Designing a minibinder against a bacterial PadR regulator

How does a small helical protein grip a surface that mixes aromatic rings with positive charges? The site on this target, a bacterial transcription regulator PadR N-terminal domain-containing protein, sets tyrosines and a tryptophan among lysines and an arginine. Covering such a surface displaces water from nonpolar and polar groups alike. All structures and outcomes here come from computation, not from experiment.

Target sequence: MLTYVKLCYSIVCYNKINYIKESPIKNKTDRTLKIWKREYKKGFTSYMLLLLLMDKHRYGYQLVNDLNHLTGGEVSFEYSGIYQILKNLSGEGYIEFKWKKSEKGPNRKYYYITNNGKKLIKTFTFDYLVLINNALNKLIIKHFPECLEKNWR

Starting binder, 76 residues: EVTLTAAEKENFLKYFKMKLKEMKDDGDDDDDDLIEKVEAGVAELESLISNPGSTSDEILAIIDQLYDAVLAKENQ

Co-folded model of the target and the binder:
């Protein structure tokens, strides 16, 4: 079940981003898709960043690279956007950072999740996200069964 | 460890040159120290990228400092 949900979630995100980027959609539909992509990516990105910091501390560049790798490079995560989100999460107390000595050159900024950040993503995951994703997956599979064929063959 | 490609290095340099121009064009005199810091960082970034002996770690360290300075300006 969780593996199935993760697979369908990845297909939907991939196809939606690619479609918006390349499609010659009419002005009204284009505007609606742009809004939906922005709102979805906004909530999605912060959650993924906190999850990536659950197991180890990371540099900002590593976080951006890891996000792009996890989404197959088709969802464009820009460095400036990620750095701004990291600044906001730090200001809210969900992550912290240290300037760590580099072997050559200036110190590097190194991020880690706080206990409040861990509590936030645990609560969001169990109380909301898993339930919503399961419901969403059922609806997507009902109407777009081809999603199963493309990703898992 | 991560290794930057030549294209990534050039994209970072272009991005920070653009941000530096935007910061100068905004004309806020209170930020002259920040503009000088970003200007020095861009010069150092360009020098490191041009030097085949430079490591990606050295380049990423400058990039981290440049983002910190640029984001401090944007949130004023």
């Amino acid at each position: 079940m969780l593996t199935y949900v993760k697979l369908c979630y990845s297909i939907v995100c991939y196809n939606k981003i690619n479609y918006i980027k390349e499609s010659p959609i009419k002005n009204k539909t284009d505007r609606t898709l742009k809004i939906w992509k922005r709102e979805y990516k906004k909530g999605f990105t912060s959650y993924m960043l906190l999850l990536l910091l659950m197991d180890k501390h990371r540099y900002g560049y590593q976080l951006v690279n890891d996000l792009n790798h996890l989404t197959g490079g088709e969802v464009s995560f820009e460095y400036s956007g990620i750095y701004q989100i990291l600044k906001n999460l730090s200001g809210e107390g969900y992550i912290e950072f240290k300037w760590k000595k580099s072997e050559k050159g200036p110190n590097r900024k190194y991020y880690y999740i706080t206990n409040n950040g861990k509590k936030l993503i645990k609560t969001f995951t169990f109380d909301y996200l898993v339930l919503i994703n399961n419901a969403l997956n059922k609806l997507i599979i009902k109407h777009f069964p081809e999603c199963l064929e493309k990703n898992w063959r | 460890e991560v290794t930057l490609t030549a294209a990534e290095k050039e994209n970072f340099l272009k991005y920070f040159k653009m941000k530096l121009k935007e910061m100068k064009d905004d004309g806020d005199d209170d930020d002259d120290d920040l503009i000088e810091k970003v200007e020095a960082g861009v010069a150092e970034l360009e020098s490191l990228i041009s030097n085949p002996g430079s490591t990606s770690d050295e380049i990423l360290a400058i990039i981290d400092q440049l983002y910190d300075a640029v984001l401090a300006k944007e949130n004023q």

At the start, the binder's opening loop and first helix meet target Tyr61, Tyr79 and Ser80. Its third helix runs from the target's Lys104 and Pro106 loop, past Arg108, Lys109 and Trp99, to Tyr83 and Lys87.

1. Does p.Leu60Arg help or hurt predicted binding? It hurts. Leu60, in the binder's third helix, lies against target Tyr61 and Arg108, whereas the arginine candidate cannot be placed reliably. Trading a nonpolar contact for a positive charge beside another arginine is the likely problem. The starting design stays.

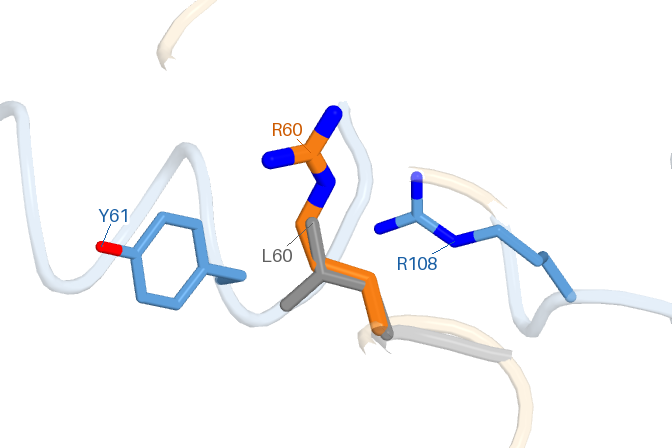
Binder p.Leu60Arg laid onto the earlier pose, with the old side chain gray, the new one orange, and target Tyr61 and Arg108 blue. Only one of the repeated predictions is pictured each time, with dashes for its possible hydrogen bonds; the text follows the consensus of the predictions, so the two can differ.

2. Do p.Leu4Gln and p.Asp57Trp reduce predicted binding? Yes, they reduce it. Binder Leu4 rests on target Tyr61, and binder Asp57 forms a salt bridge with target Arg108. The edits make the first polar and remove the second's charge, and no dependable pose emerges. Either could be responsible, and neither is kept.

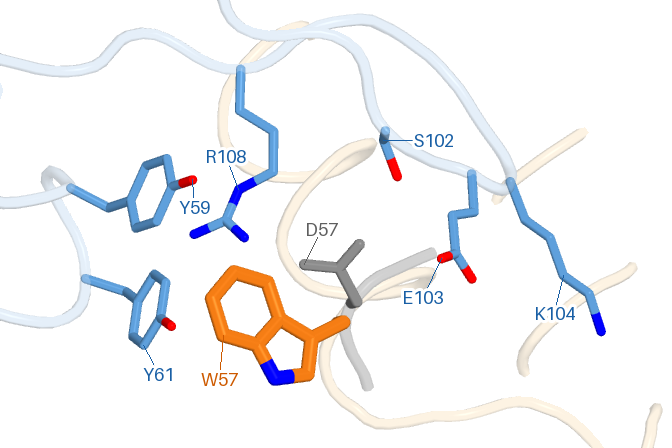
Binder p.Asp57Trp near target Tyr59, Tyr61, Ser102 and Arg108.

3. What is the computed binding outcome of p.Val2Trp, p.Asp57Glu and p.Asn75Gln? An improvement. Binder Val2 touches only target Tyr61, while the larger tryptophan also reaches Gln62 and Asn65. Binder Glu57 trades the salt bridge to target Arg108 for a hydrogen bond to Ser102, and binder Gln75 adds a hydrogen bond to target Lys87. Longer reach may help, though no single edit can take the credit. All three carry forward.

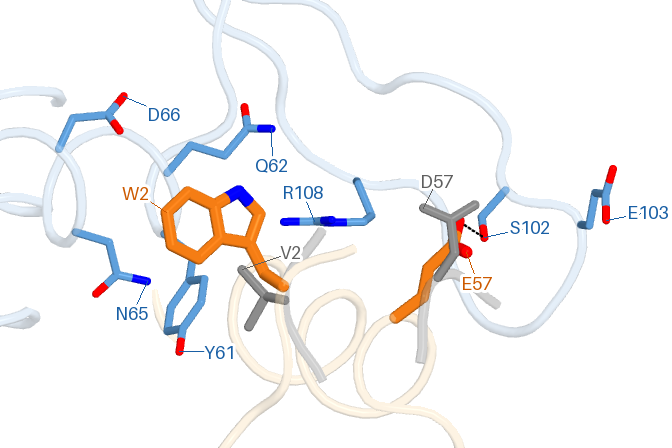
Binder p.Val2Trp and p.Asp57Glu with target Tyr61, Gln62, Asn65, Ser102 and Arg108.

4. Are p.Ala61Gly and p.Tyr67Phe predicted to make the binder stickier? Yes, stickier. In the binder's third helix, Ala61 sits against target Pro106 and Arg108, while glycine only grazes these and Asn107. Binder Phe67 keeps the tyrosine's contacts with target Tyr79, Ser80 and Tyr83, suggesting that the hydroxyl is dispensable. Binder Gln75 loses its hydrogen bond, so the contacts do not readily explain the gain. Both edits are kept.

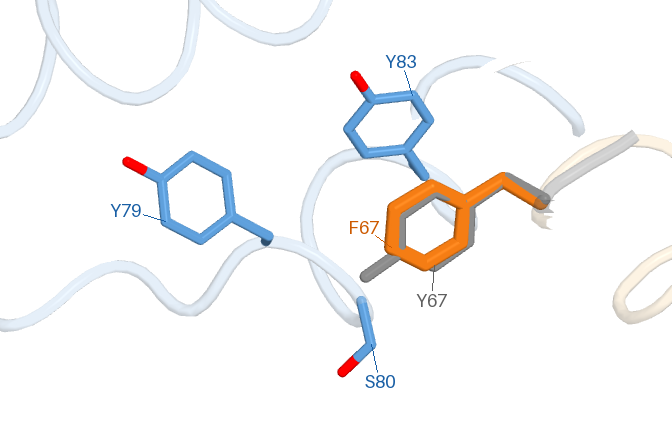
Binder p.Tyr67Phe with target Tyr79, Ser80 and Tyr83.

5. Does p.Leu4Pro give better predicted affinity than the best design so far? Yes, better affinity. Proline keeps leucine's contact with target Tyr61. Nearby, the backbone of binder Thr3 gains a hydrogen bond to that tyrosine, while binder Trp2 gains one to target Asp66 and touches His69. Proline restricts backbone rotation and may hold this loop in a useful shape. The edit carries forward.

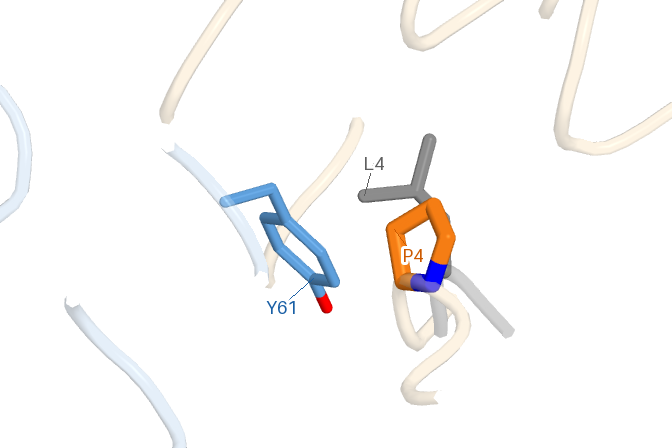
Binder p.Leu4Pro beside target Tyr61.

6. Is modelled binding lower or higher after p.Thr3Ile, p.Glu8Asn and p.Leu71Arg? Much lower. Beforehand, binder Thr3 bonds through its backbone to target Tyr61, binder Glu8 hydrogen-bonds to target Tyr61 and Tyr79, and binder Leu71 nestles against target Tyr83, Gln84 and Lys87. Afterward, the pose is uncertain. Asparagine may be too short to bridge the tyrosines, and arginine may repel the lysine. The edits are dropped.

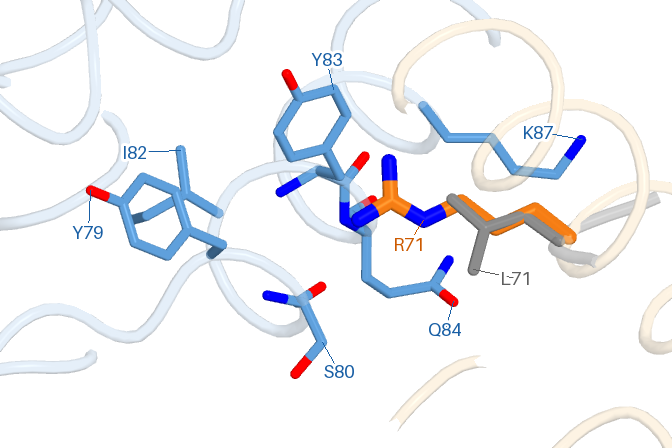
Binder p.Leu71Arg laid onto the earlier pose, near target Tyr83, Gln84 and Lys87.

7. Do p.Phe12Tyr, p.Gly61Gln and p.Ala72Val help or hurt predicted binding? They hurt badly. Binder Phe12, in the first helix, lies against target Tyr61 and Tyr79. Binder Gly61 skims target Pro106 through Arg108, and binder Ala72 skims target Lys87. Each edit adds bulk, so crowding is plausible, but there is no trustworthy pose to confirm it. None is kept.

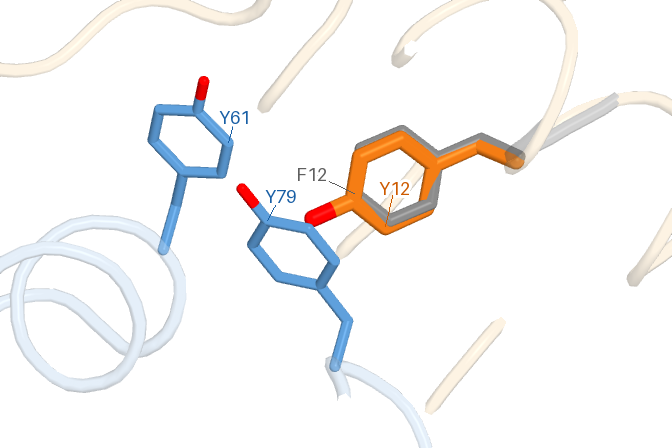
Binder p.Phe12Tyr laid onto the earlier pose, with target Tyr61 and Tyr79.

8. Does p.Asp64Ala reduce computed binding? Yes, it reduces it sharply. Binder Asp64, midway along the third helix, hydrogen-bonds to target Tyr83 and the Lys109 backbone while touching Trp99 and Lys109. Alanine's methyl group can make neither bond, which probably explains why this candidate finds no convincing placement. Aspartate stays.

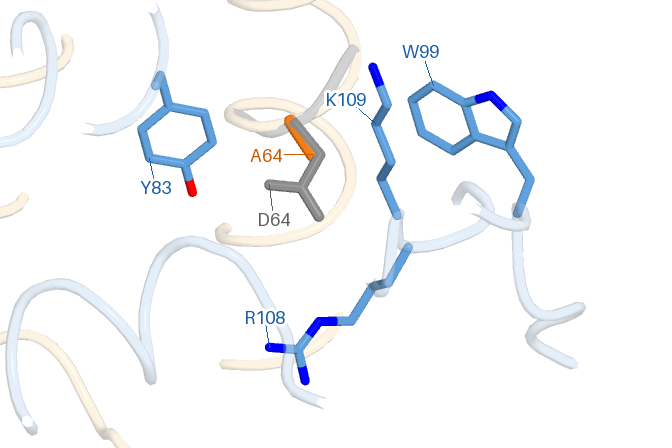
Binder p.Asp64Ala laid onto the earlier pose, with target Tyr83, Trp99, Arg108 and Lys109.

9. What is the predicted binding outcome of p.Pro4Asp, p.Glu57Asp and p.Leu60Ile? A large reduction. Binder Asp57 turns a faint contact with target Arg108 into a salt bridge, and binder Ile60 adds target Tyr59 to leucine's partners. However, binder Asp4 loses proline's hold on target Tyr61, and binder Trp2 loses target Gln62, Asp66 and His69. A loosened loop may outweigh the new contacts, although isoleucine could also carry a cost. All three are discarded.

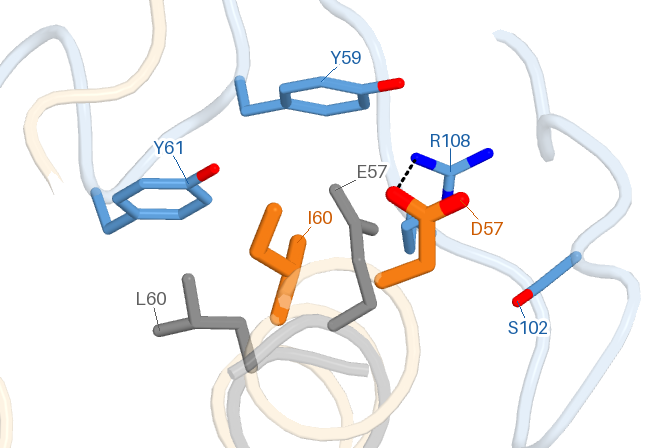
Binder p.Leu60Ile and p.Glu57Asp with target Tyr59, Tyr61, Ser102 and Arg108.

10. Is p.Asp64Met expected to make the binder stickier? No, far less sticky. Methionine offers nonpolar surface near target Trp99 but cannot reproduce aspartate's hydrogen bonds to target Tyr83 and the Lys109 backbone. The candidate has no reliable pose and is dropped. Since alanine also fares badly, the missing carboxylate is a likelier cause than size alone.

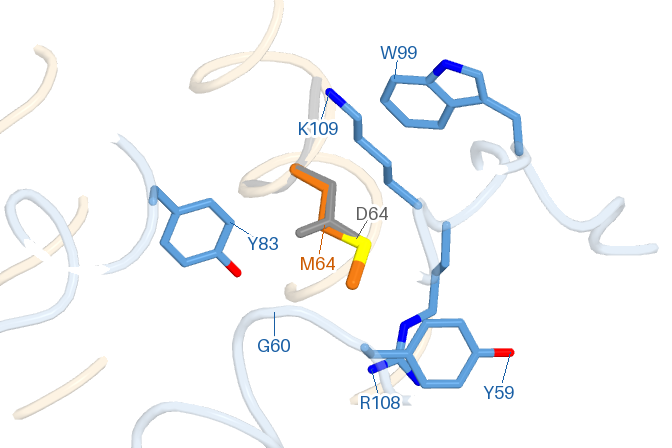
Binder p.Asp64Met laid onto the earlier pose, near target Tyr83, Trp99 and Lys109.

11. Do p.Asp33His and p.Glu57Asp give better predicted affinity than the best design so far? No, about equal affinity. Binder position 33, in the second helix, makes no lasting target contact with either side chain. Binder Asp57 forms a salt bridge with target Arg108, which glutamate only brushes here, yet no net benefit appears. Neither edit is kept.

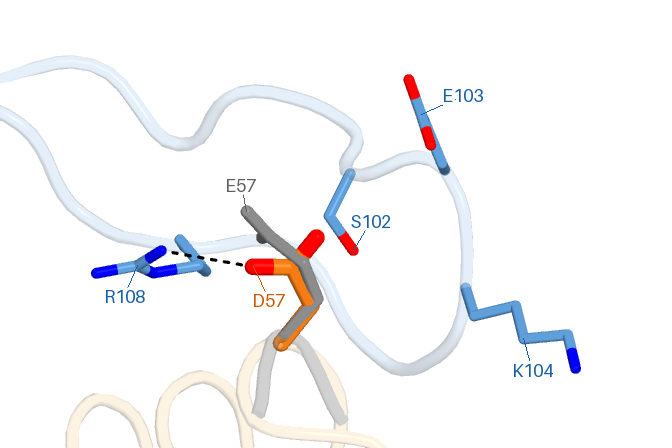
Binder p.Glu57Asp with target Ser102, Glu103, Lys104 and Arg108.

12. Is computed binding lower or higher after p.Asp29Glu? Neither; it is essentially the same. This position in the binder's second helix has no persistent contact with the target before or after, and its charge is preserved, which probably explains the indifference. Aspartate remains.

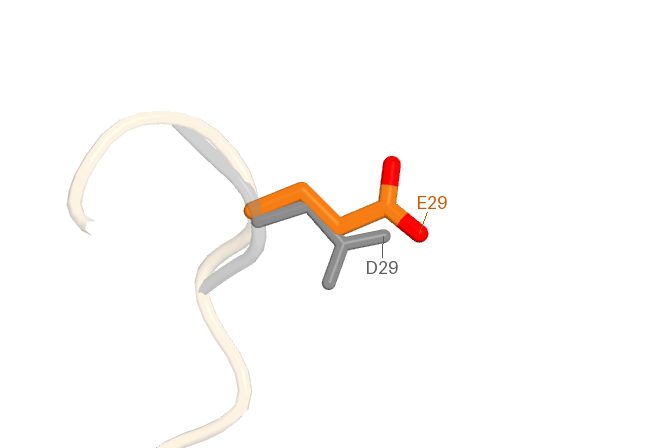
Binder p.Asp29Glu, with the old binder laid onto the new pose and no target residue close enough to draw.

13. Do p.Leu60Asn, p.Ala72Arg and p.Gln75Ala help or hurt modelled binding? They hurt greatly. Asparagine puts a polar group where binder Leu60 meets target Tyr61 and Arg108. Near target Lys87, arginine adds a like charge and alanine removes the side chain with which binder Gln75 makes contact. Any of these could contribute, and the new pose is unresolved. None carries forward.

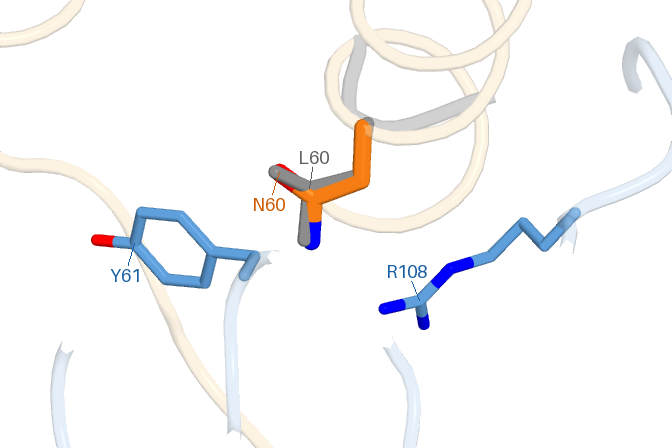
Binder p.Leu60Asn laid onto the earlier pose, with target Tyr61 and Arg108.

14. Do p.Asp64Gln and p.Leu71Val reduce predicted binding? Yes, by a wide margin. Glutamine can form hydrogen bonds, but it is neutral and longer than aspartate, so it may fit target Tyr83 and the Lys109 backbone poorly. Valine may fall short of leucine's target partners, Tyr83, Gln84 and Lys87. The two effects cannot be separated, no clear pose emerges, and both edits are dropped.

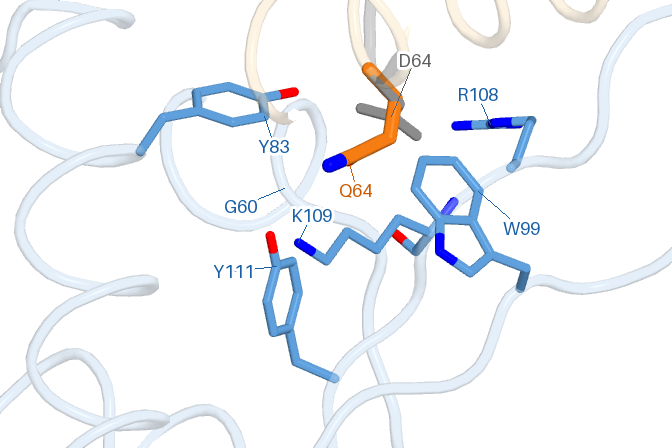
Binder p.Asp64Gln laid onto the earlier pose, near target Tyr83, Trp99 and Lys109.

15. What is the computed binding outcome of p.Glu58Gln? No meaningful shift. Binder Glu58 leans on target Lys104, and glutamine keeps that contact while adding a hydrogen bond to the lysine's backbone. The new bond may simply offset the lost charge attraction. Glutamate stays.

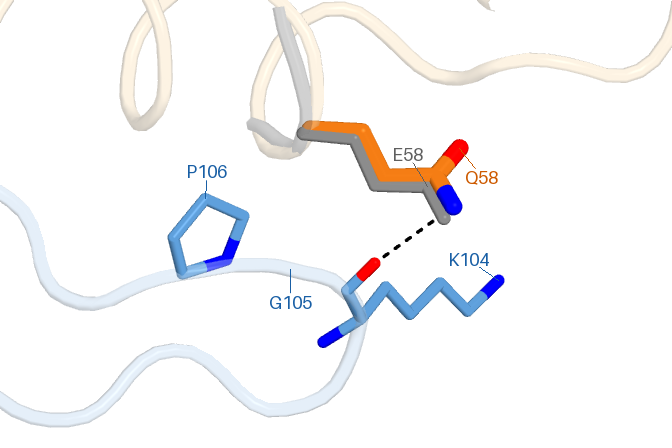
Binder p.Glu58Gln with target Lys104, Gly105 and Pro106.

16. Are p.Trp2Pro, p.Glu44Leu and p.Lys73Phe predicted to make the binder stickier? Yes, stickier. Of tryptophan's target partners, binder Pro2 retains only Asn65, and binder Thr3 loses its backbone bond to target Tyr61. In exchange, binder Glu1 settles against that tyrosine and binder Gln65 hydrogen-bonds to the backbone of target Asn107. Binder positions 44 and 73 have no stable target contact before or after. The source of the gain is unclear, and all three edits carry forward.

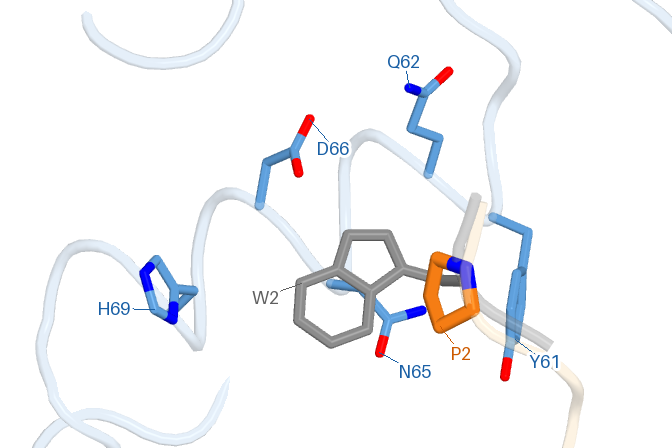
Binder p.Trp2Pro with target Tyr61, Gln62, Asn65, Asp66 and His69.

17. Does p.Glu57Asp alone give better modelled affinity than the best design so far? No, about equal affinity. Binder Glu57 now forms a salt bridge with target Arg108, and aspartate preserves it while also touching target Ser102. Either acid seems to serve, perhaps because arginine is flexible enough to meet both. Glutamate is retained.

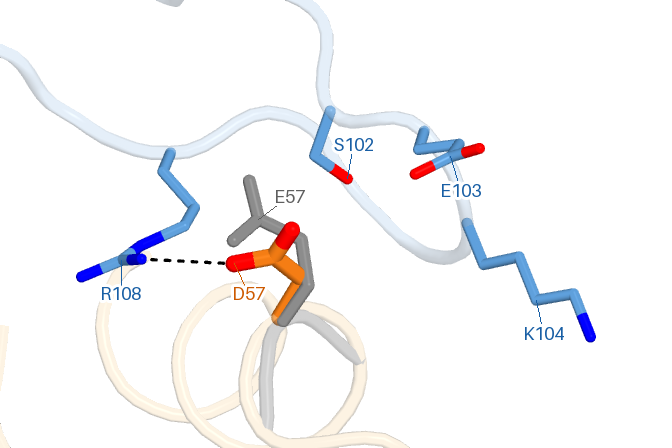
Binder p.Glu57Asp, with the old binder laid onto the new pose, near target Ser102 and Arg108.

18. Is predicted binding lower or higher after p.Tyr15Phe and p.Phe67Met? Far lower. Binder position 15 still touches target Ser80, while binder Met67 keeps target Ser80 and Tyr83 but loses Tyr79. Binder Glu8 and Asp64 also lose packing against target Tyr61 and Lys109, respectively, although binder Pro2 gains target Tyr61 and binder Glu57 gains target Ser102. The missing ring at 67 is a plausible cause, but the hydroxyl at 15 may matter too. Neither edit is kept.

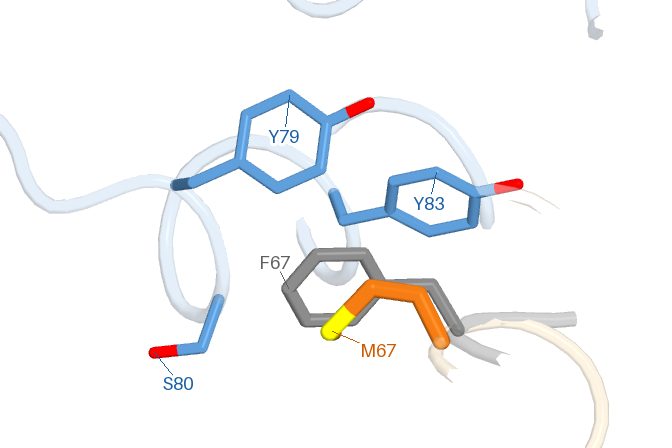
Binder p.Phe67Met with target Tyr79, Ser80 and Tyr83.

19. Do p.Thr3Trp and p.Leu44Ile help or hurt computed binding? They hurt. Binder Thr3 grazes target Tyr61, and tryptophan, for all its size, only grazes Tyr61 and Arg108. Binder position 44 still has no regular target partner. Binder Pro2 takes over from Glu1 against target Tyr61, and binder Gln65 loses its bond to target Asn107. The bulky ring may shift the fit without adding much contact. Both edits are dropped.

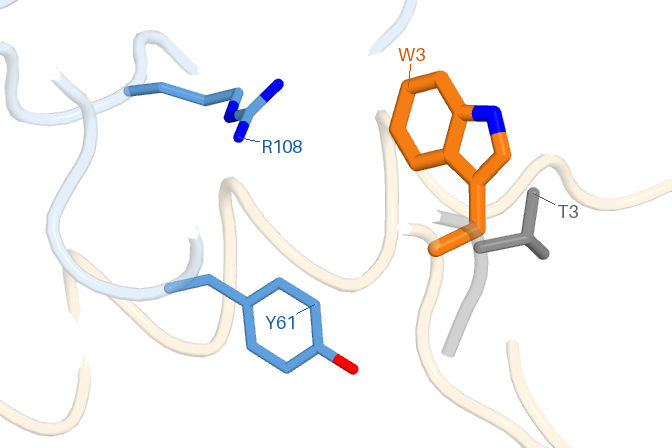
Binder p.Thr3Trp, with the old binder laid onto the new pose, near target Tyr61 and Arg108.

The best design overall is candidate 16, which is predicted to bind far better than the start and has a confidently modelled interface. It carries p.Val2Pro, p.Leu4Pro, p.Glu44Leu, p.Asp57Glu, p.Ala61Gly, p.Tyr67Phe, p.Lys73Phe and p.Asn75Gln.

Final binder: EPTPTAAEKENFLKYFKMKLKEMKDDGDDDDDDLIEKVEAGVALLESLISNPGSTSEEILGIIDQLFDAVLAFEQQ

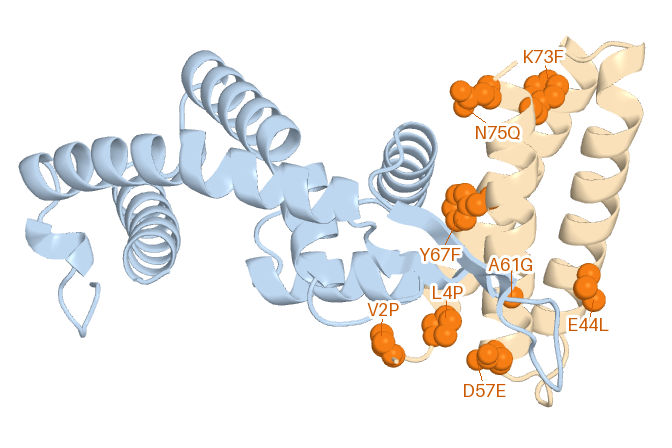
The whole final complex, with the target pale blue, the binder pale orange and side chains that differ from the start as orange spheres.

What does this target want from a binder? The predictions favor a short acidic anchor flanked by nonpolar side chains on the third helix. The anchor is binder Asp64, bonded to target Tyr83 and the Lys109 backbone. On one side, binder Leu60 covers target Tyr61 and Arg108. On the other, an aromatic ring at binder position 67 meets target Tyr79 and Tyr83, and binder Leu71 reaches target Gln84 and Lys87. Single edits support the choices at 60 and 64, while those at 67 and 71 rest on combined edits.

Around target Tyr61 and Tyr79, the predictions favor proline at binder position 4 and, less directly, keeping binder Glu8 and Phe12. Either acid at binder position 57 can pair with target Arg108. Binder Asp68 pairs with target Lys109, though no candidate tests it.

The predictions argue against removing the carboxylate at binder position 64 or placing a positive charge at 60. More tentatively, they disfavor polar residues at 4 and 60, arginine or valine at 71, and added bulk at 3, 61 and 72. An extra hydrogen bond or salt bridge at the edge of the site need not improve predicted binding, so preserving the central contacts comes first.